# Shaping a nanobody against a STAS/SEC14 protein

Our target is a STAS/SEC14 domain-containing protein from Flavobacteriaceae.

Target sequence: MIHSVYNEELKILETQFKDDVSMHDIVGYLKSFQEKTSYPRQLRTMVDARDATFSFSYKALKSFNKVKTESLKCYTIVVSAVVINSPATAAISTLYGAIARNKKYKYKVFSTHEAAVSWLEGFEFLDE

Starting nanobody, numbered sequentially along the chain: EVQLVESGGGLVQAGGSLRLSCVASGIALEDHIMAWYRQPPGNERDWVATILADLTAYADSVKGRFTVSRDNAKNTLYLQMNSLEPEDTATYYCWDFGTRIWGQGTLVTVSS

Predicted structure:
């Protein structure tokens, strides 16, 4: 299950991945994300995946990168803090980032919600 | 009918080396995200290493000492463990991310 709420106070799109999350679920989410016109085009987002279970092959990850790139077409930049409390899942997320580079998407993995919010609040959309 | 079978565990002195193997059937390892985990006595399973295509990642506690690799022709995943410490004592498991299938494990004991 994937659920998103835009936090107007923090100016952060908050997304939760919970329980079994298939590649099909993620693709549906990215399509709806692509279609959202109300989100800022310079977007801070936090993805909480601590309660999610993923299962997909390396072949599925290769095709996923195309969908991810399409989802970013109407955004200037998306900065994503991903909260993962499993080192194994964090490692896979990091390795995927190495094969799926995108200029419009910057992300970092955190083990706590507080560290993720702090990083997002401190991020400058102009070049660092 | 995915099966993973670990082997190569045993007793080794601190500072020693050991190579673990995980033979897979029902999947082609090349197409999967594979990992090694370990379960120290009385503790939870801890992640050790992951291999995704030609990329690898390691837990901080084993980085520089352990190397994960695979032989696609033999459909076998390896874990080379060097400079072993008593804290490395655990049952080591091979794991396939896509199917969530575990092997039965192989015991590694590191004595001082």

Every verdict on binding comes from a prediction of the interface, so structures and outcomes alike are computed, not measured.

## 1. D31M+G98S

We begin with D31M+G98S, which underperforms the starting design in silico. The binder's D31, in CDR1, makes a backbone hydrogen bond with target Y58, while G98, in CDR3, only grazes target S55 and F56. The mutant cannot be placed reliably on the target, so we cannot tell whether removing the charge or enlarging the glycine is responsible. We keep the starting design.

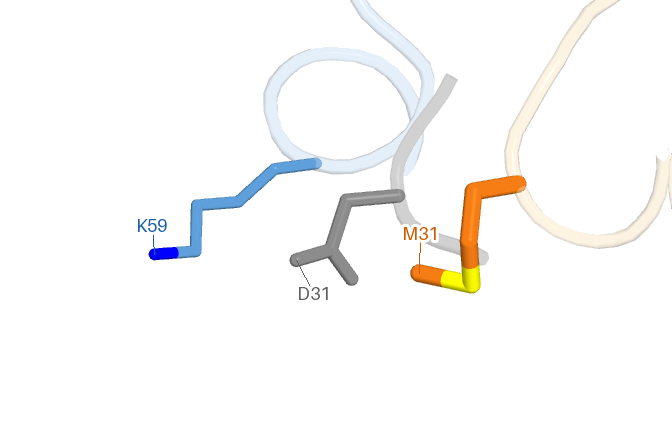
D31M near target K59, with the old side chain gray, the new one orange and the target residue blue. These views use one predicted model apiece and draw its polar contacts as dashes; only those that persist from model to model count as bonds in the text.

## 2. T50L

Next comes T50L, and it outperforms the start in silico by a wide margin. Threonine at this CDR2 position hardly reaches A91, I92 and L95, which line one face of a target helix. Leucine packs against I92. A longer, nonpolar side chain probably suits that greasy surface better than a short one carrying a hydroxyl. This mutant becomes the running best.

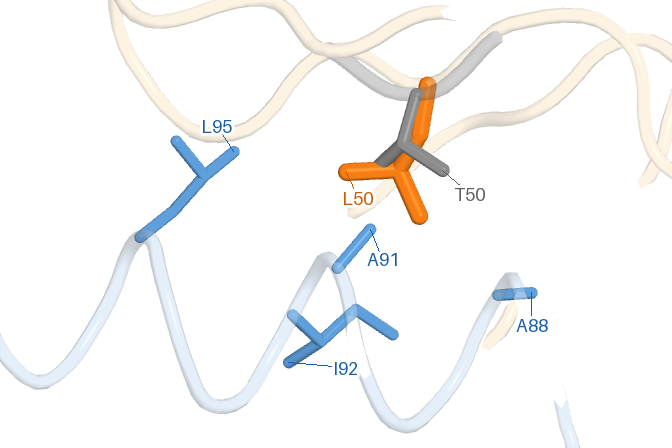
T50L beside target A88, A91, I92 and L95.

## 3. L50P+F97T

With L50P+F97T, the design badly underperforms the running best in silico. Both original binder residues rest on target I92, and F97, in CDR3, also meets target F54 and F56. No dependable model of the mutant complex emerges. Proline may distort the binder's strand, and threonine gives up an aromatic ring, but we cannot separate the two effects.

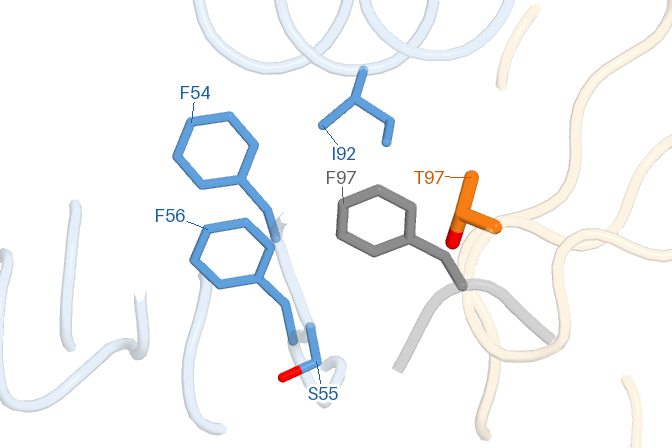
F97T with target F54, S55, F56 and I92.

## 4. L50F+F97P

L50F+F97P changes the same pair, and it too underperforms heavily in silico. Where the binder's L50 and F97 converged on target I92, we now have no trustworthy arrangement to inspect. Phenylalanine might crowd position 50, while proline at 97 removes the ring and restricts the CDR3 backbone. Either could be enough, and we keep neither.

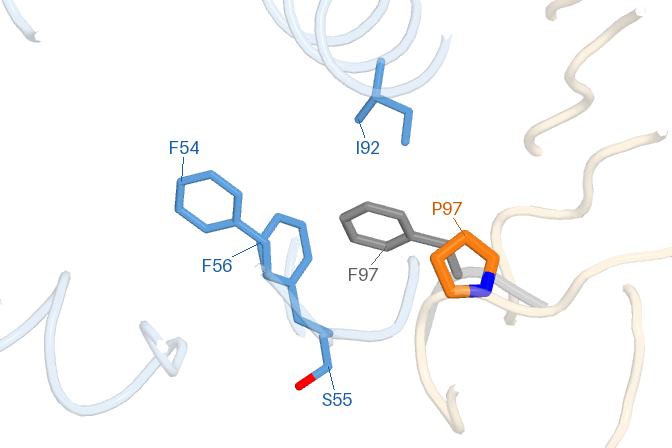
F97P laid onto the earlier design's pose, with target F54, S55, F56 and I92.

## 5. L55N+F97Y

Now take L55N+F97Y, which underperforms in silico. In CDR2, the binder's L55 spans target L95 and I99, whereas asparagine reaches only L95. Tyrosine at 97 holds on to target I92 but loses F54 and F56, although the binder's L50 picks up target A88. Both substitutions bring polar groups to hydrophobic surfaces, and the lost packing plausibly outweighs that gain.

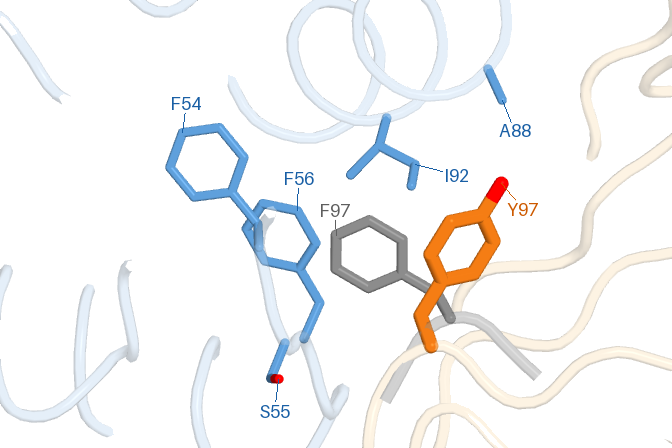
F97Y among target F54, S55, F56, A88 and I92.

## 6. L55W

On its own, L55W strongly underperforms the running best in silico. Tryptophan lies against target L95 and I99, just as leucine does, so the contacts do not explain the drop. Its broad, rigid ring may be awkward to accommodate in this particular version of the binder, but that is conjecture. We stay with leucine.

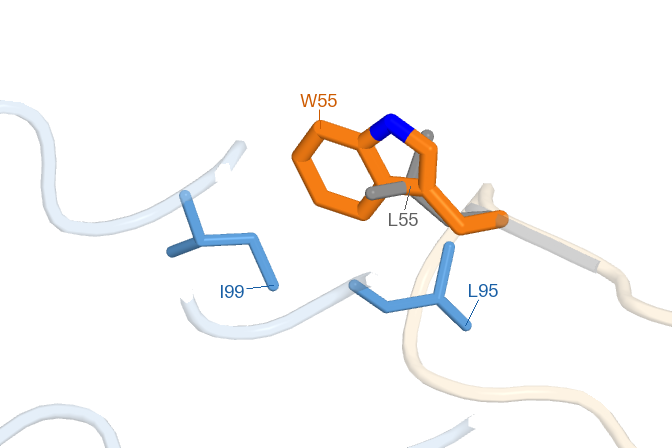
L55W facing target L95 and I99.

## 7. L55A+G98T

The mutant L55A+G98T also underperforms in silico. Alanine keeps target L95 but falls short of I99. Threonine at 98 packs against target F56 and S57, which glycine only brushed, and hydrogen-bonds to the F56 backbone.

The changes spread further. The binder's L50 gains target A88, its F97 trades packing on target F54 for a backbone bond with F56, and its D31 loses a backbone bond with target K59. The new contacts apparently fail to repay the losses, and the running best still carries only T50L.

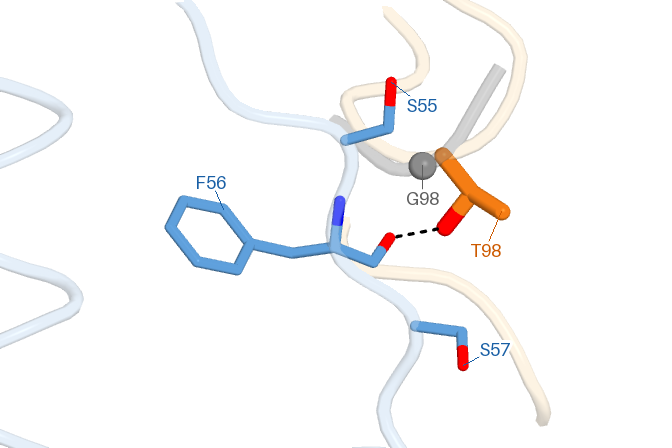
G98T alongside target S55, F56 and S57.

## 8. L52M

L52M performs about level with the running best in silico. Leucine at this CDR2 site touches target Y58, I92 and L95. The longer, more flexible methionine keeps Y58 and L95, gives up I92, and reaches L61 and Y96. The binder's H32 also gains target S57. This looks like an even exchange of hydrophobic packing, and the running best is unchanged.

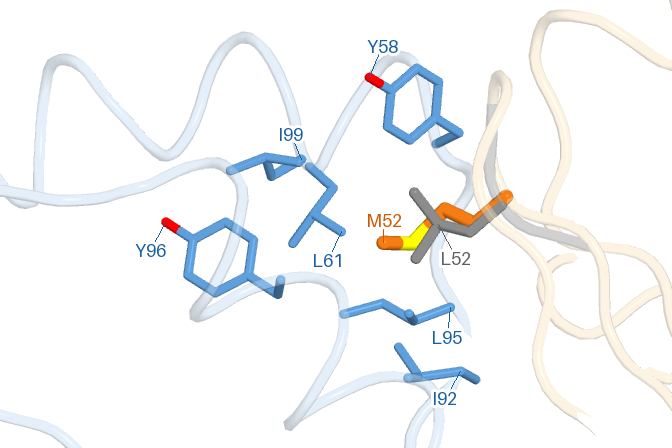
L52M amid target Y58, L61, I92, L95, Y96 and I99.

## 9. L52M+A53G

Make it L52M+A53G, and the mutant outperforms the running best in silico. Methionine again swaps target I92 for L61 while keeping Y58 and L95. Next door, alanine's packing against target Y58 dwindles to a faint touch with glycine.

Because L52M alone makes little difference, the comparison points to A53G, at least in the company of M52. Removing the methyl group may let CDR2 settle more comfortably around the target's tyrosine. We carry both substitutions forward.

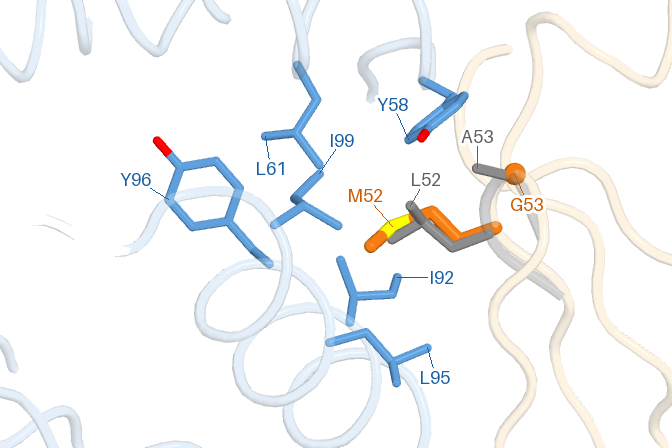
L52M+A53G with target Y58, L61, I92, L95, Y96 and I99.

## 10. G98T

Here G98T comes alone, and it roughly matches the new running best in silico. Glycine skims the target loop from S55 to S57, while threonine packs against F56 and S57 and hydrogen-bonds to the F56 backbone. Notice that extra contacts need not improve predicted binding. The cost of stripping water from the hydroxyl may cancel their benefit, and we retain glycine.

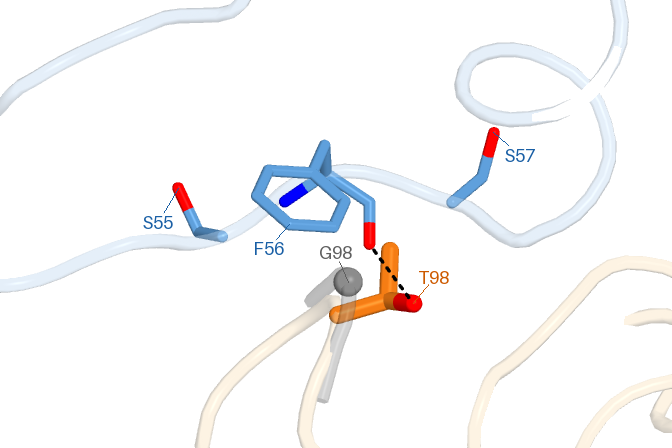
G98T next to target S55, F56 and S57.

## 11. G53L+L55Y

G53L+L55Y underperforms by a large margin in silico. Beforehand, the binder's G53 sits lightly beside target Y58 and its L55 leans on target L95. Afterwards, the binder's position is too uncertain to read. Leucine could take away room or flexibility that glycine provides, though the tyrosine at 55 may share the blame.

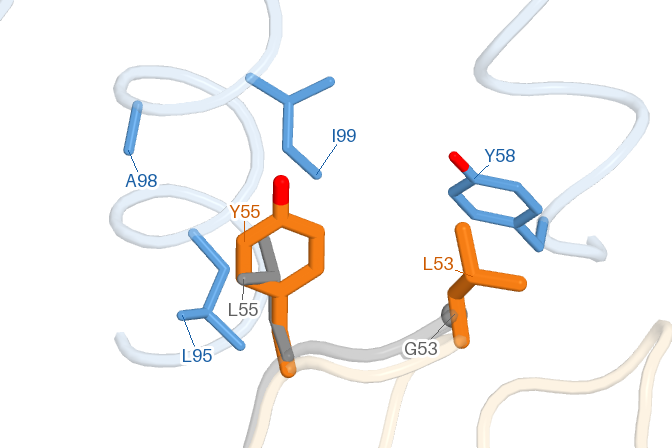
G53L+L55Y near target Y58, L95, A98 and I99.

## 12. G98S

With G98S, performance in silico is essentially unchanged. Serine turns glycine's glancing contact into packing against target F56 and S57, while the binder's R100 loses its packing on target S55. Position 98 seems to accept a small polar side chain without profiting from it, so the running best stands.

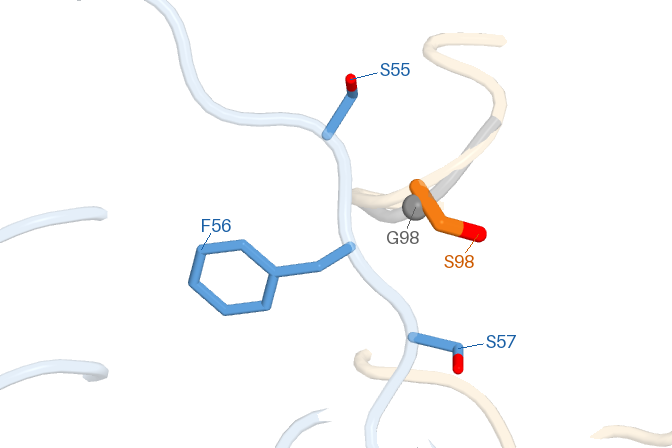
G98S beside target S55, F56 and S57.

## 13. H32E+L55W

The pair H32E+L55W outperforms the running best in silico. In this background the binder's L55 reaches only target L95, and tryptophan covers both L95 and I99. In CDR1, H32 scarcely meets target Y58, and glutamate stays similarly peripheral to S57 and Y58.

Remember that L55W alone does badly in mutant 6. The intervening changes to CDR2 may make room for the ring, or the glutamate may help in a way the contacts do not reveal. We cannot credit either substitution alone, and both enter the running best.

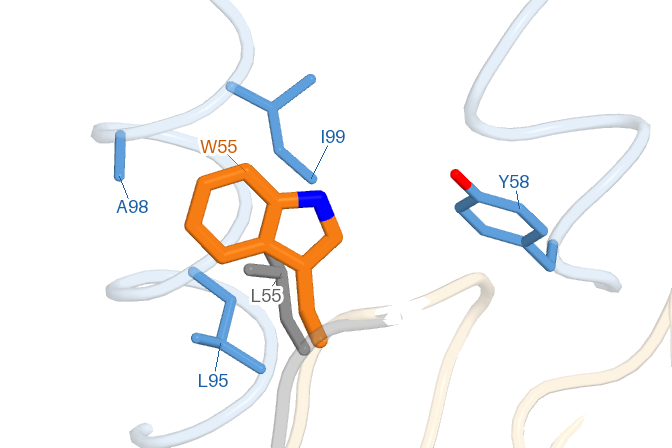
L55W with target Y58, L95, A98 and I99.

## 14. I33N

The single substitution I33N underperforms severely in silico. Isoleucine here in CDR1 bridges the target's loop and helices, touching F56, S57, Y58 and I92. With asparagine, no convincing complex is predicted. An amide of similar size probably cannot replace a hydrocarbon in such a central, largely nonpolar spot.

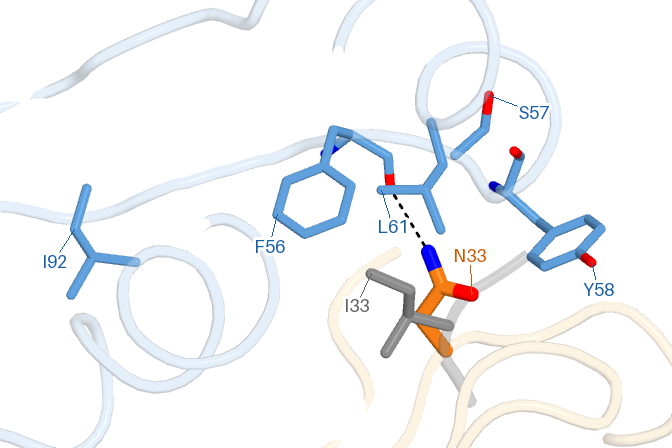
I33N among target F56, S57, Y58, L61 and I92.

## 15. G53Q+F97D

In silico, G53Q+F97D greatly underperforms the running best. The binder's G53 just brushes target Y58, and its F97 lies across target F54, S55, F56 and I92. The mutant's contacts cannot be assigned with confidence. Putting a charge where that ring sits is likely to be costly, but glutamine also adds bulk at 53, so the cause remains open.

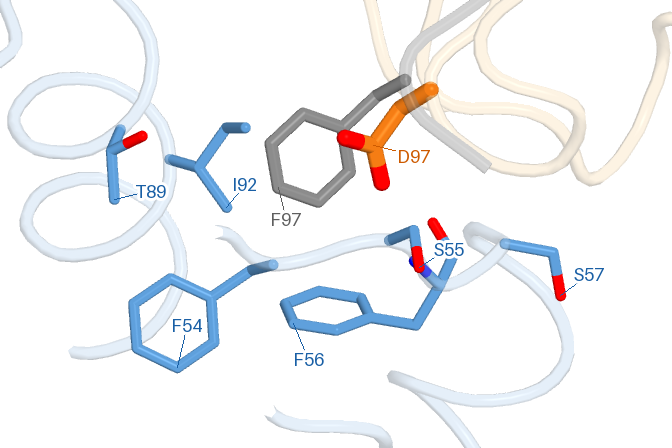
F97D laid onto the earlier design's pose, with target F54, S55, F56, S57, T89 and I92.

## 16. D31T+E32R

Turning to CDR1, D31T+E32R underperforms sharply in silico. The binder's D31 makes backbone hydrogen bonds with target Y58 and K59 and packs against K59, whereas threonine keeps only the Y58 bond. Arginine at 32, like glutamate, hardly engages target S57 and Y58. The binder's F97 and R100 also lose their packing on target S55.

Together these substitutions replace two negative charges with one positive charge near the target's K59. Electrostatics is therefore a reasonable suspect, although no salt bridge to that lysine is modelled.

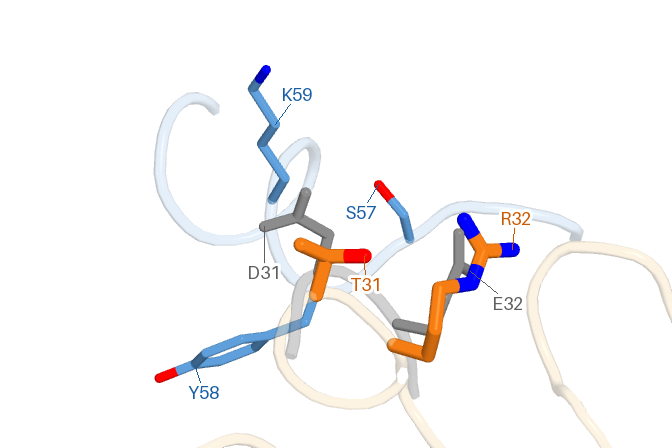
D31T+E32R near target S57, Y58 and K59.

## 17. I33V+A57G

I33V+A57G trims one carbon from each site and underperforms dramatically in silico. The binder's I33 touches target F56, S57, Y58 and I92, while its A57, in CDR2, only skirts target A91 and L95. The mutant has no reliable placement. Valine may leave a central gap, or glycine may loosen CDR2, and we cannot distinguish these possibilities.

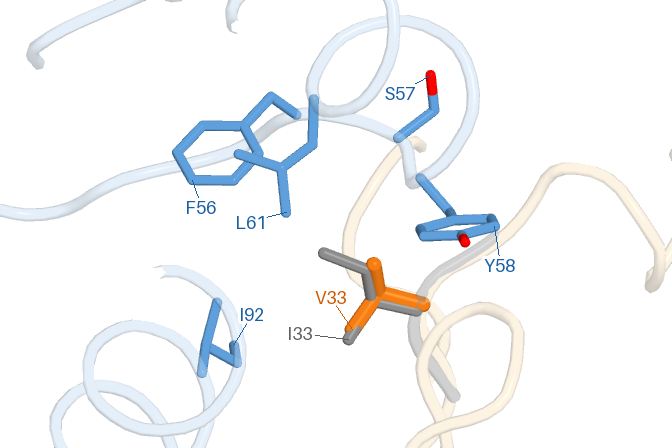
I33V laid onto the earlier design's pose, with target F56, S57, Y58, L61 and I92.

## 18. G53D

G53D, by itself, underperforms the running best by a long way in silico. Glycine makes only slight contact with target Y58, yet with aspartate the prediction no longer settles on a credible complex. Charge may matter, but a need for space or backbone freedom would also fit what we see with alanine, leucine and glutamine here.

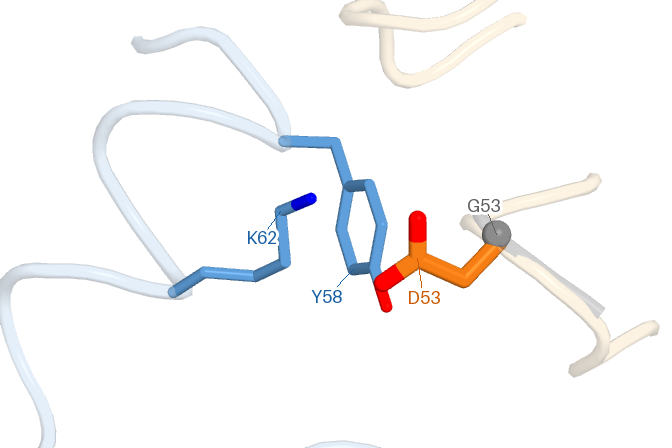
G53D laid onto the earlier design's pose, with target Y58 and K62.

## 19. T56G

T56G comes out on a par with the running best in silico. Threonine and glycine at this CDR2 position both make only marginal contact with target L95, which suggests that the side chain contributes little. We do not carry the substitution forward.

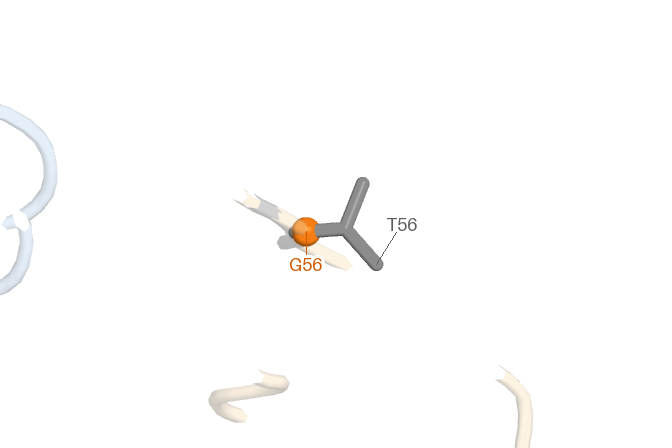
T56G, with no target residue close enough to be drawn.

## What this target wants from a binder

The overall best is mutant 13, carrying H32E+T50L+L52M+A53G+L55W. It far outperforms the starting design in silico, and its interface is predicted with confidence.

Final sequence: EVQLVESGGGLVQAGGSLRLSCVASGIALEDEIMAWYRQPPGNERDWVALIMGDWTAYADSVKGRFTVSRDNAKNTLYLQMNSLEPEDTATYYCWDFGTRIWGQGTLVTVSS

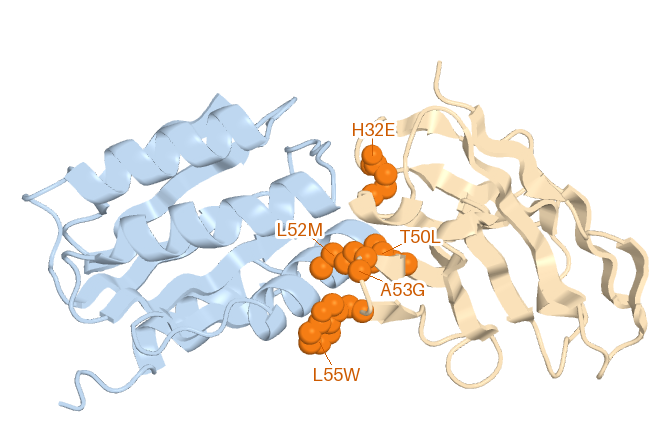
The whole final complex, with the target pale blue, the binder pale orange and the side chains that differ from the start as orange spheres.

The predictions favor a hydrophobic surface fitted to the target's helices and the adjoining loop. At its center, the binder's I33 and F97 both contact target F56 and I92, with isoleucine and phenylalanine preferred in every comparison we have. Leucine at binder position 50 joins them on target I92 and gives the clearest single gain. Nearby, the binder's flexible M52 meets target Y58, L61 and L95, and its framework W47, never varied, covers target P87, A88 and A91. Tryptophan at binder position 55 spans target L95 and I99, but is favored only alongside E32, M52 and G53.

Around that core, the predictions favor glycine at binder position 53 and the acidic pair D31 and E32, with D31 bonding through its backbone to target Y58 and K59. The binder's R100, also never varied, rests on target T53 and S55 and hydrogen-bonds to the F54 backbone. Binder positions 56 and 98 tolerate the small changes tried, with no predicted gain.

They argue against a polar residue at 33 and added bulk at 53. From paired substitutions, and so less certainly, they also discourage shrinking I33, replacing F97, putting proline in the core or making CDR1 more positive. Above all, judge each substitution in its current surroundings, because the same side chain can fare very differently once its neighbors change.